# Substitutions in a minibinder for an FMN reductase-like protein

The target is an NADPH-dependent FMN reductase-like domain-containing protein from Gammaproteobacteria.

Target sequence: MKKVVGIVGNFNQPSRTYQLAEEIVNKTAHSSGLNAQLYNLSALGPSFPNAQSLKDLDDQAQAIIEDIINAEILVISVPTWNASYPGMFKHLFDLISPEAMQAKPMILAATGGSERHALMLEYQVRPLFNYFKACPVTTSIYATSTDWNENRLSSELNLRIDQAVSEIRCA

Starting binder sequence: QPRSKKEEYELFKKVVEKVKKELNAENKKNGKPPVDLDDDDDFQEVAQEVAAEMLANGVSLLDFYIYRFYYRNGGYPFQQ

All structures and outcomes here are computer predictions, and none comes from a laboratory measurement.

## Tyr71Phe

What happens when Tyr71, in the binder's third helix, loses its hydroxyl?

The calculation is essentially indifferent, so the starting design remains the current lead. Tyr71 rests against target Asn12 and hydrogen-bonds to it through its own backbone. Phenylalanine keeps the packing without that bond, which suggests the hydroxyl adds little.

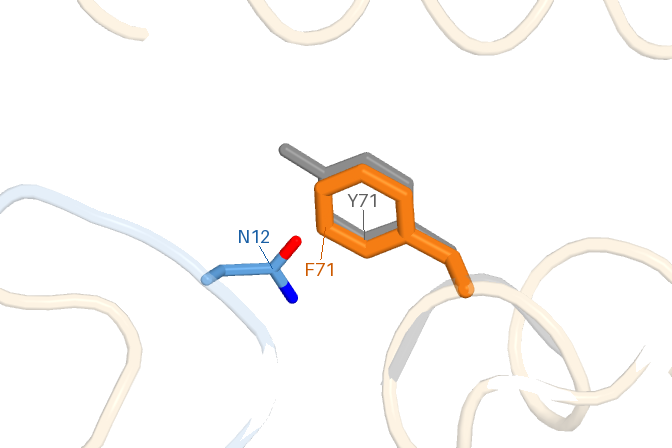
Tyr71Phe beside target Asn12, with the old side chain gray, the new one orange and target residues blue. Each close-up shows one of several predicted models, with close polar atoms joined by dashes; a bond that most other predictions lack is treated as absent in the text.

## Asp40Glu + Arg72Ala + Gly75Asp

How do substitutions in the binder's second helix, third helix and following loop fare together?

They are strongly disfavored by the calculation and dropped. In the current lead, Asp40 hydrogen-bonds to the backbone of target Asn82, Arg72 lies against target Trp81, and Gly75 grazes target Pro49. The variant has no reliable predicted placement. Alanine removes most of the side chain that meets Trp81, but any of the three substitutions could be responsible.

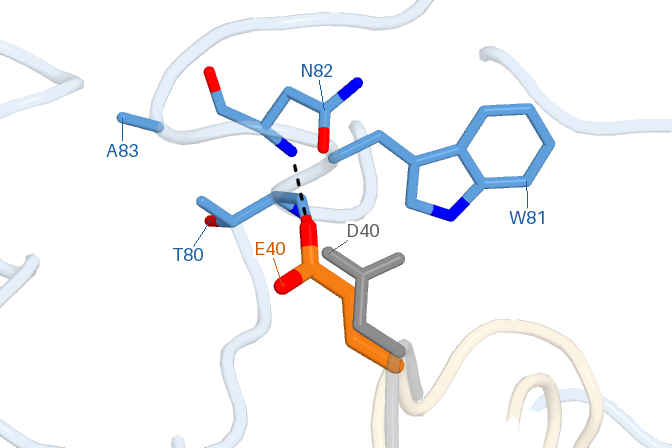
Asp40Glu with target Thr80, Trp81, Asn82 and Ala83.

## Arg72Tyr

Can an aromatic ring stand in for the binder's Arg72?

This step is expected to hurt badly, and arginine stays. The model no longer places the binder with confidence. Arginine can lay its flat, positively charged end against a tryptophan ring, so its contact with target Trp81 may depend on a charge and reach that tyrosine lacks.

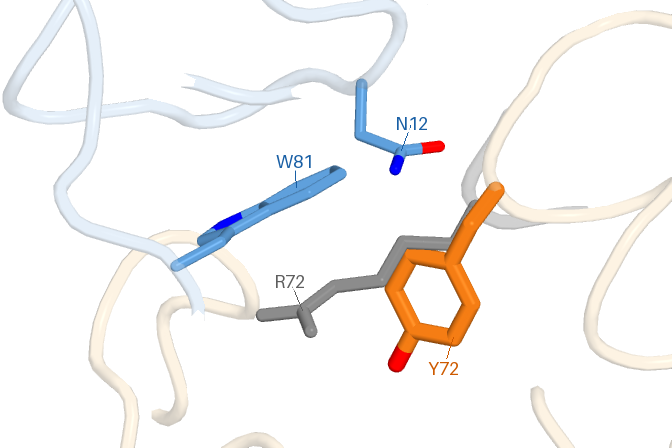
Arg72Tyr near target Asn12 and Trp81.

## Asp36Glu + Asp42Asn + Tyr71His

What comes of lengthening a loop acid, neutralizing a second-helix acid and shrinking the binder's ring at 71?

The calculation disfavors the set, which is not kept. Asp36 touches target Ser15 and Arg16, forming a salt bridge and a backbone-directed hydrogen bond with the arginine. Glu36 merely leans on Arg16. His71 keeps the backbone bond to target Asn12 but loses the packing, while position 42 stays at the fringe of Arg16.

Binder Pro34, Asp40 and Tyr76 gain contacts with target Arg16, Trp81 and Pro49 respectively. These apparently fail to compensate, though the cost cannot be assigned to one substitution.

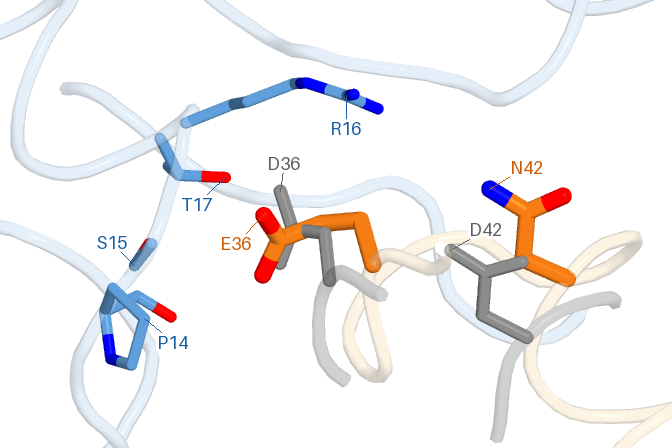
Asp36Glu + Asp42Asn near target Pro14, Ser15, Arg16 and Thr17.

## Asp42Thr + Arg72Phe + Gly75Ala

How does phenylalanine at binder position 72 do alongside two small residues?

The combination is expected to hurt a great deal and is discarded, with no dependable bound structure. Asp42 and Gly75 only brush target Arg16 and Pro49. Losing Arg72 from target Trp81 is the likeliest cause, given the tyrosine result, but this step does not isolate it.

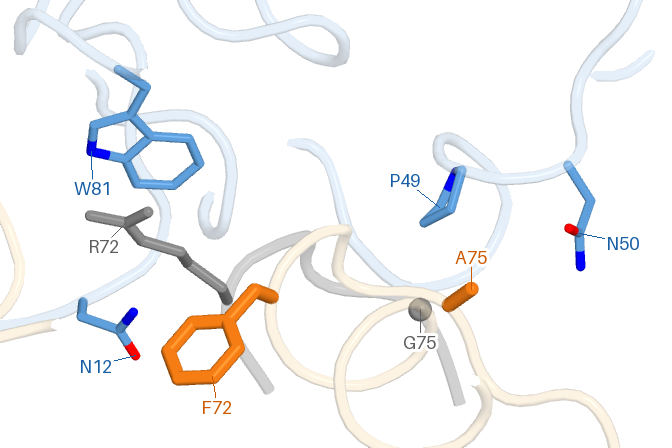
Arg72Phe + Gly75Ala with target Asn12, Pro49, Asn50 and Trp81.

## Arg72Gln

What about a flexible, polar, uncharged side chain at binder position 72?

Glutamine is heavily disfavored, so the current lead stands. The predicted complex again becomes uncertain. Glutamine is shorter than arginine and neutral, which suggests that polarity alone cannot reproduce the contact with target Trp81.

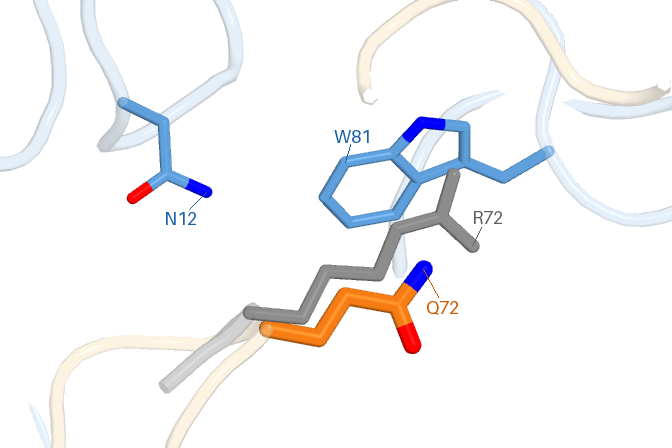
Arg72Gln near target Asn12 and Trp81.

## Pro33Leu

What does leucine do in the loop after the binder's first helix?

It is favored by the calculation, and this variant becomes the current lead. Proline scarcely reaches target Arg16, whereas leucine nestles against Arg16, Ser145, Trp148 and Glu150. Its branched, nonpolar side chain probably suits the surface offered by the tryptophan ring and the arginine's carbon chain.

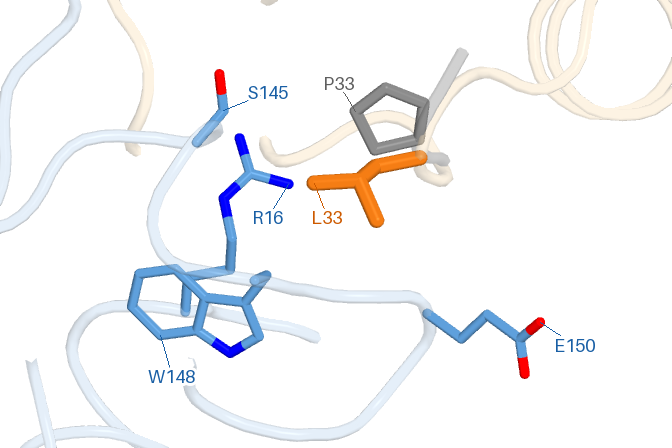
Pro33Leu among target Arg16, Ser145, Trp148 and Glu150.

## Asp40Gln + Leu62Lys + Tyr71Phe

How does an amide in the binder's second helix work with two substitutions in the third?

Together they are expected to help, and all three are carried forward. Gln40 preserves the aspartate's hydrogen bond to the backbone of target Asn82, adds another to that residue, and packs against target Trp81. An amide can both donate and accept hydrogen bonds, and the longer chain offers more surface.

Position 62 makes no lasting target contact either way, and Phe71 sits on target Asn12 as tyrosine does. Gln40 is thus a plausible source of the gain, although it is not tested alone.

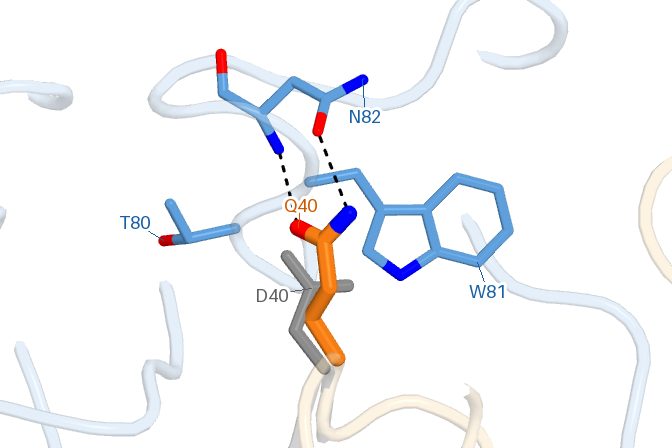
Asp40Gln with target Thr80, Trp81 and Asn82.

## Asp36Gly

What follows from removing the side chain at binder loop position 36?

The calculation favors glycine, which joins the current lead. Aspartate's salt bridge and hydrogen bond to target Arg16 vanish, along with its packing on Ser15, leaving only glancing contact with Pro14 and Arg16. Binder Asp38 also gives up its contacts with target Asn10 and its hydrogen bond to Ser15.

In exchange, binder Lys20 and Leu37 settle against target Pro14, and Leu37 forms a backbone-to-backbone hydrogen bond with it. Glycine's flexibility may let the loop find a fit worth more than the salt bridge.

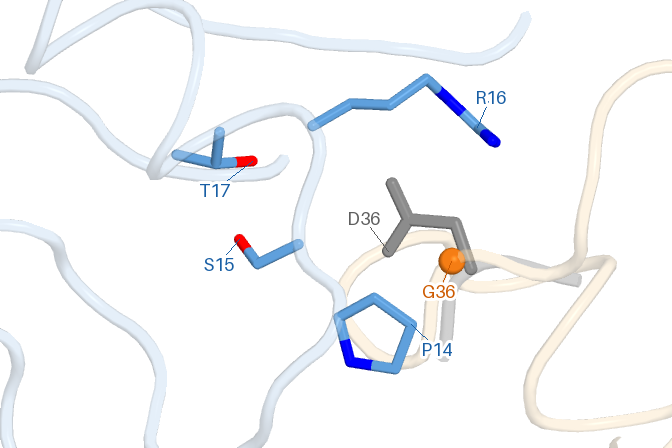
Asp36Gly beside target Pro14, Ser15, Arg16 and Thr17.

## Gln79Glu

Does a negative charge in the binder's C-terminal tail matter?

It is expected to make little difference and is not adopted. Neither glutamine nor glutamate holds a consistent contact with the target, so the charge presumably has no partner there.

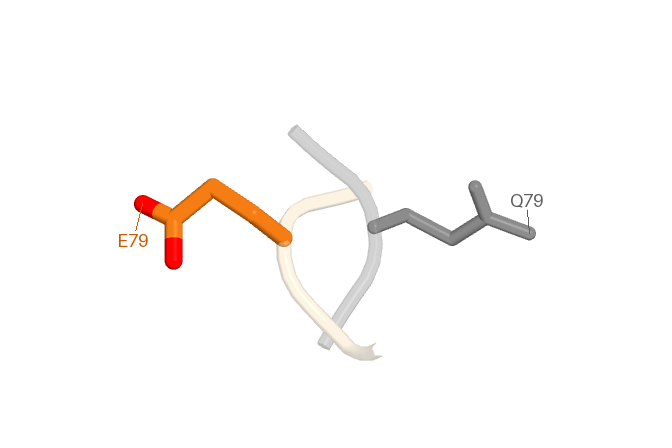
Gln79Glu, with no target residue close enough to draw.

## Lys20Leu + Asn73Tyr + Gly74Ser

What if the binder takes leucine in its first helix and larger residues where its third helix ends?

This step is sharply disfavored and set aside, as no convincing binding arrangement emerges. In the current lead, Lys20 rests on target Pro14, Asn73 meets target Met88, and Gly74 skims target Phe11 and Pro49. Added bulk might crowd that surface, or leucine might suit Pro14 poorly. These possibilities cannot be separated.

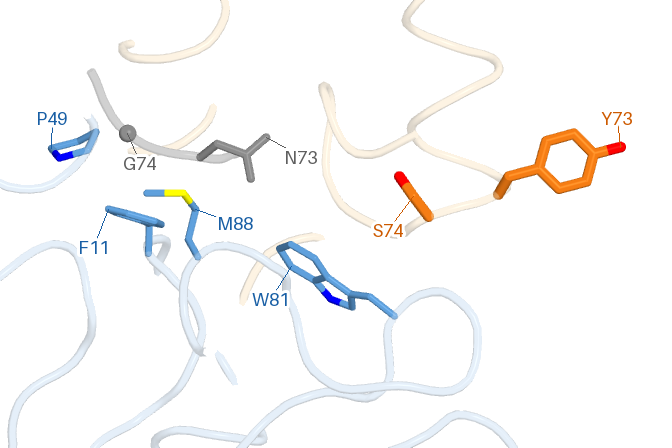
Asn73Tyr + Gly74Ser laid onto the current lead's pose, with target Phe11, Pro49, Trp81 and Met88.

## Gly36Ile + Leu37Phe + Asp38Pro

How does the binder's loop respond to three consecutive nonpolar replacements?

They are expected to hurt severely and are not retained. The binder's predicted position becomes unreliable. Gly36 lies lightly against the target, while Leu37 packs against target Asn12 and Pro14. Asp38 hydrogen-bonds to the backbones of target Arg16 and Thr17, to the Thr17 side chain and, through its own backbone, to Trp81.

Proline has neither a carboxylate nor a backbone NH to offer, though stiffening position 36 or enlarging 37 could also contribute.

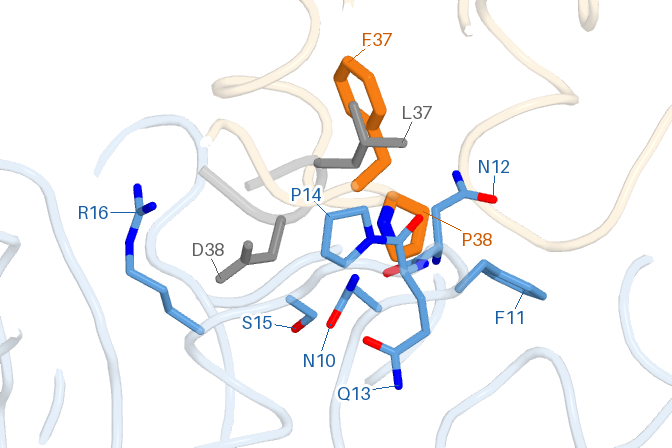
Leu37Phe + Asp38Pro laid onto the current lead's pose, along target Asn10 through Arg16.

## Arg72Gln in the updated binder

How does glutamine at 72 fare with Leu33, Gly36 and Gln40 now in the binder?

The calculation strongly disfavors it here too, and arginine is kept. Arg72 still lies against target Trp81 in the current lead, and without it the model cannot settle on a complex. The gains elsewhere apparently do not make this contact dispensable.

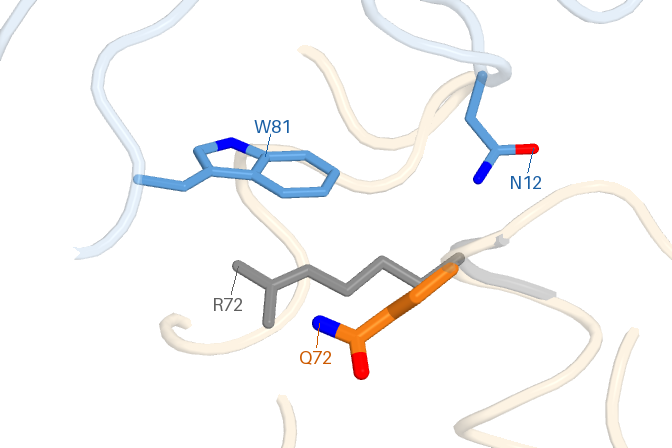
Arg72Gln laid onto the current lead's pose, near target Asn12 and Trp81.

## Leu33Gln + Asp38Leu + Arg72Gly

What results from swapping polar and nonpolar character at two binder loop sites while removing side chain 72?

The set is expected to hurt greatly, leaving the current lead unchanged. No trustworthy placement is found. Gln33 puts a polar group where leucine meets target Trp148, Leu38 cannot make aspartate's side-chain hydrogen bonds around target Thr17, and Gly72 has no side chain for target Trp81. Each is a plausible liability.

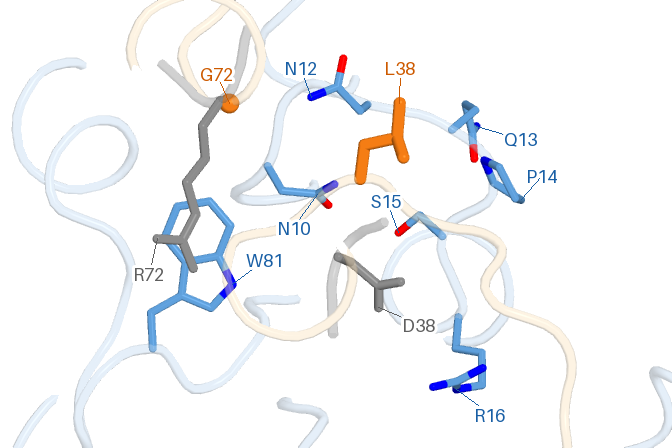
Asp38Leu + Arg72Gly laid onto the current lead's pose, with target Asn12, Ser15, Arg16 and Trp81.

## Asp38Arg

What does reversing the charge at binder loop position 38 do?

Arginine is strongly disfavored by the calculation, so aspartate remains. The variant yields no confident complex. Asp38 tucks against target Ser15, Thr17 and Pro79, at the start of a helix where backbone NH groups are available. Such a site suits a compact, negative hydrogen-bond acceptor, and a long, positive donor probably mismatches both its size and its chemistry.

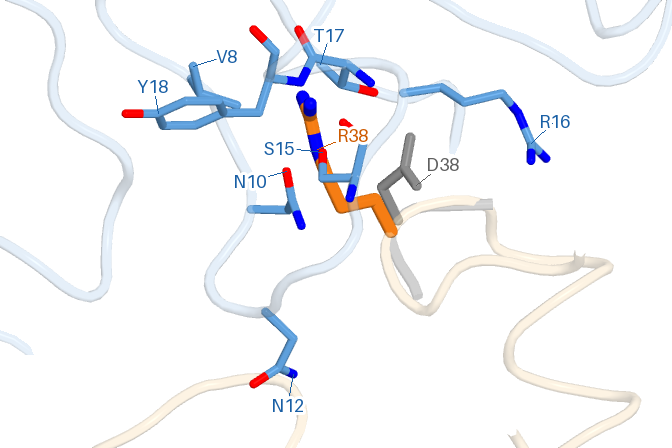
Asp38Arg laid onto the current lead's pose, near target Asn10, Ser15, Arg16 and Thr17.

## Lys20Arg + Val35Ile + Tyr76Gln

How do two conservative swaps, in the binder's first helix and the loop after it, combine with glutamine in the tail?

The calculation favors them, and all three enter the current lead. Arg20 lies on target Pro14 as lysine does, Ile35 is as marginal to target Pro14 and Arg16 as valine, and position 76 has no persistent target contact in either form. These contacts do not explain the gain.

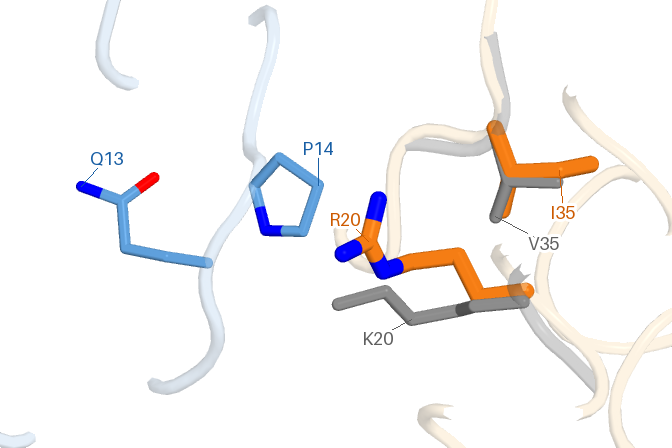
Lys20Arg + Val35Ile near target Gln13 and Pro14.

## Asp38Phe + Asp42Phe + Arg72Glu

What happens when two binder aspartates become aromatic and Arg72 becomes acidic?

This step is expected to hurt markedly and is dropped, with the binder's placement left in doubt. Phe38 cannot supply the carboxylate that bonds to target Arg16 and Thr17. Phe42 removes a salt bridge that Asp42 now makes with Arg16, and Glu72 reverses the charge beside target Trp81. Their separate costs are unknown.

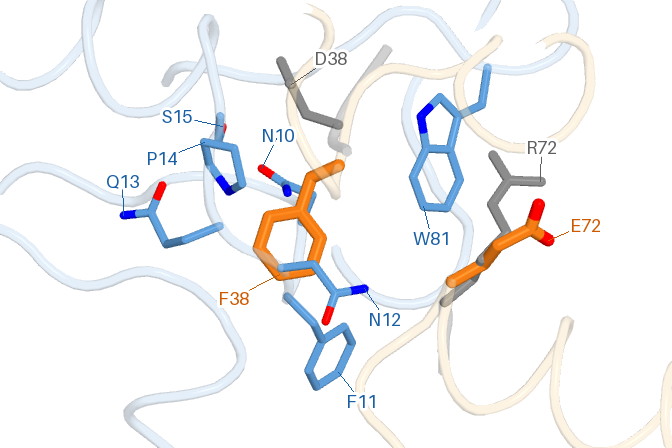
Asp38Phe + Arg72Glu laid onto the current lead's pose, with target Asn10, Asn12, Ser15 and Trp81.

## The resulting design

The best design overall carries Lys20Arg + Pro33Leu + Val35Ile + Asp36Gly + Asp40Gln + Leu62Lys + Tyr71Phe + Tyr76Gln. The calculation strongly favors it over the start and models its interface confidently.

Final binder sequence: QPRSKKEEYELFKKVVEKVRKELNAENKKNGKLPIGLDDQDDFQEVAQEVAAEMLANGVSLKDFYIYRFYFRNGGQPFQQ

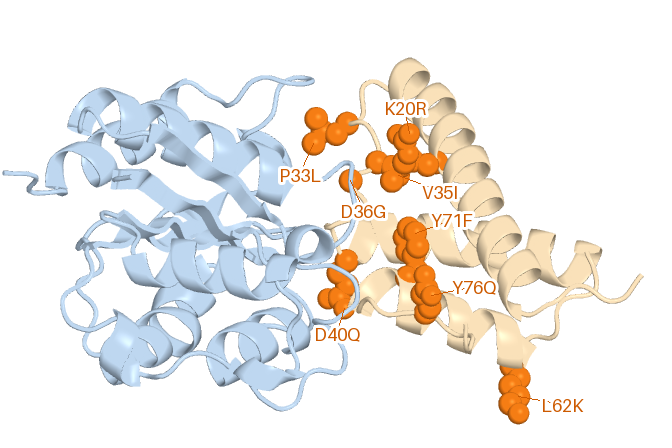
The final complex, with the target pale blue, the binder pale orange and side chains that differ from the start shown as orange spheres.

## What does this target want from a binder?

The predictions favor two anchors: a small acid at binder position 38, hydrogen-bonding around target Arg16 and Thr17, and arginine at 72 against target Trp81. Every variant replacing either is strongly disfavored, including single substitutions at each.

Around them, the predictions favor nonpolar leucine at 33 beside target Trp148, and flexible glycine at 36, with binder Leu37 and Arg20 resting on target Pro14. Binder Asp39 and Asp42 form salt bridges with target Arg16. Less certainly, an amide at 40 suits target Trp81 and Asn82. Either tyrosine or phenylalanine serves at 71 against target Asn12, while binder Asn73 meets target Met88.

The predictions argue against bulky or positive residues at 38, and against aromatic, shorter or acidic replacements at 72. Enlarging positions 36, 37, 73 or 74 also warrants caution, although that evidence comes only from combined substitutions.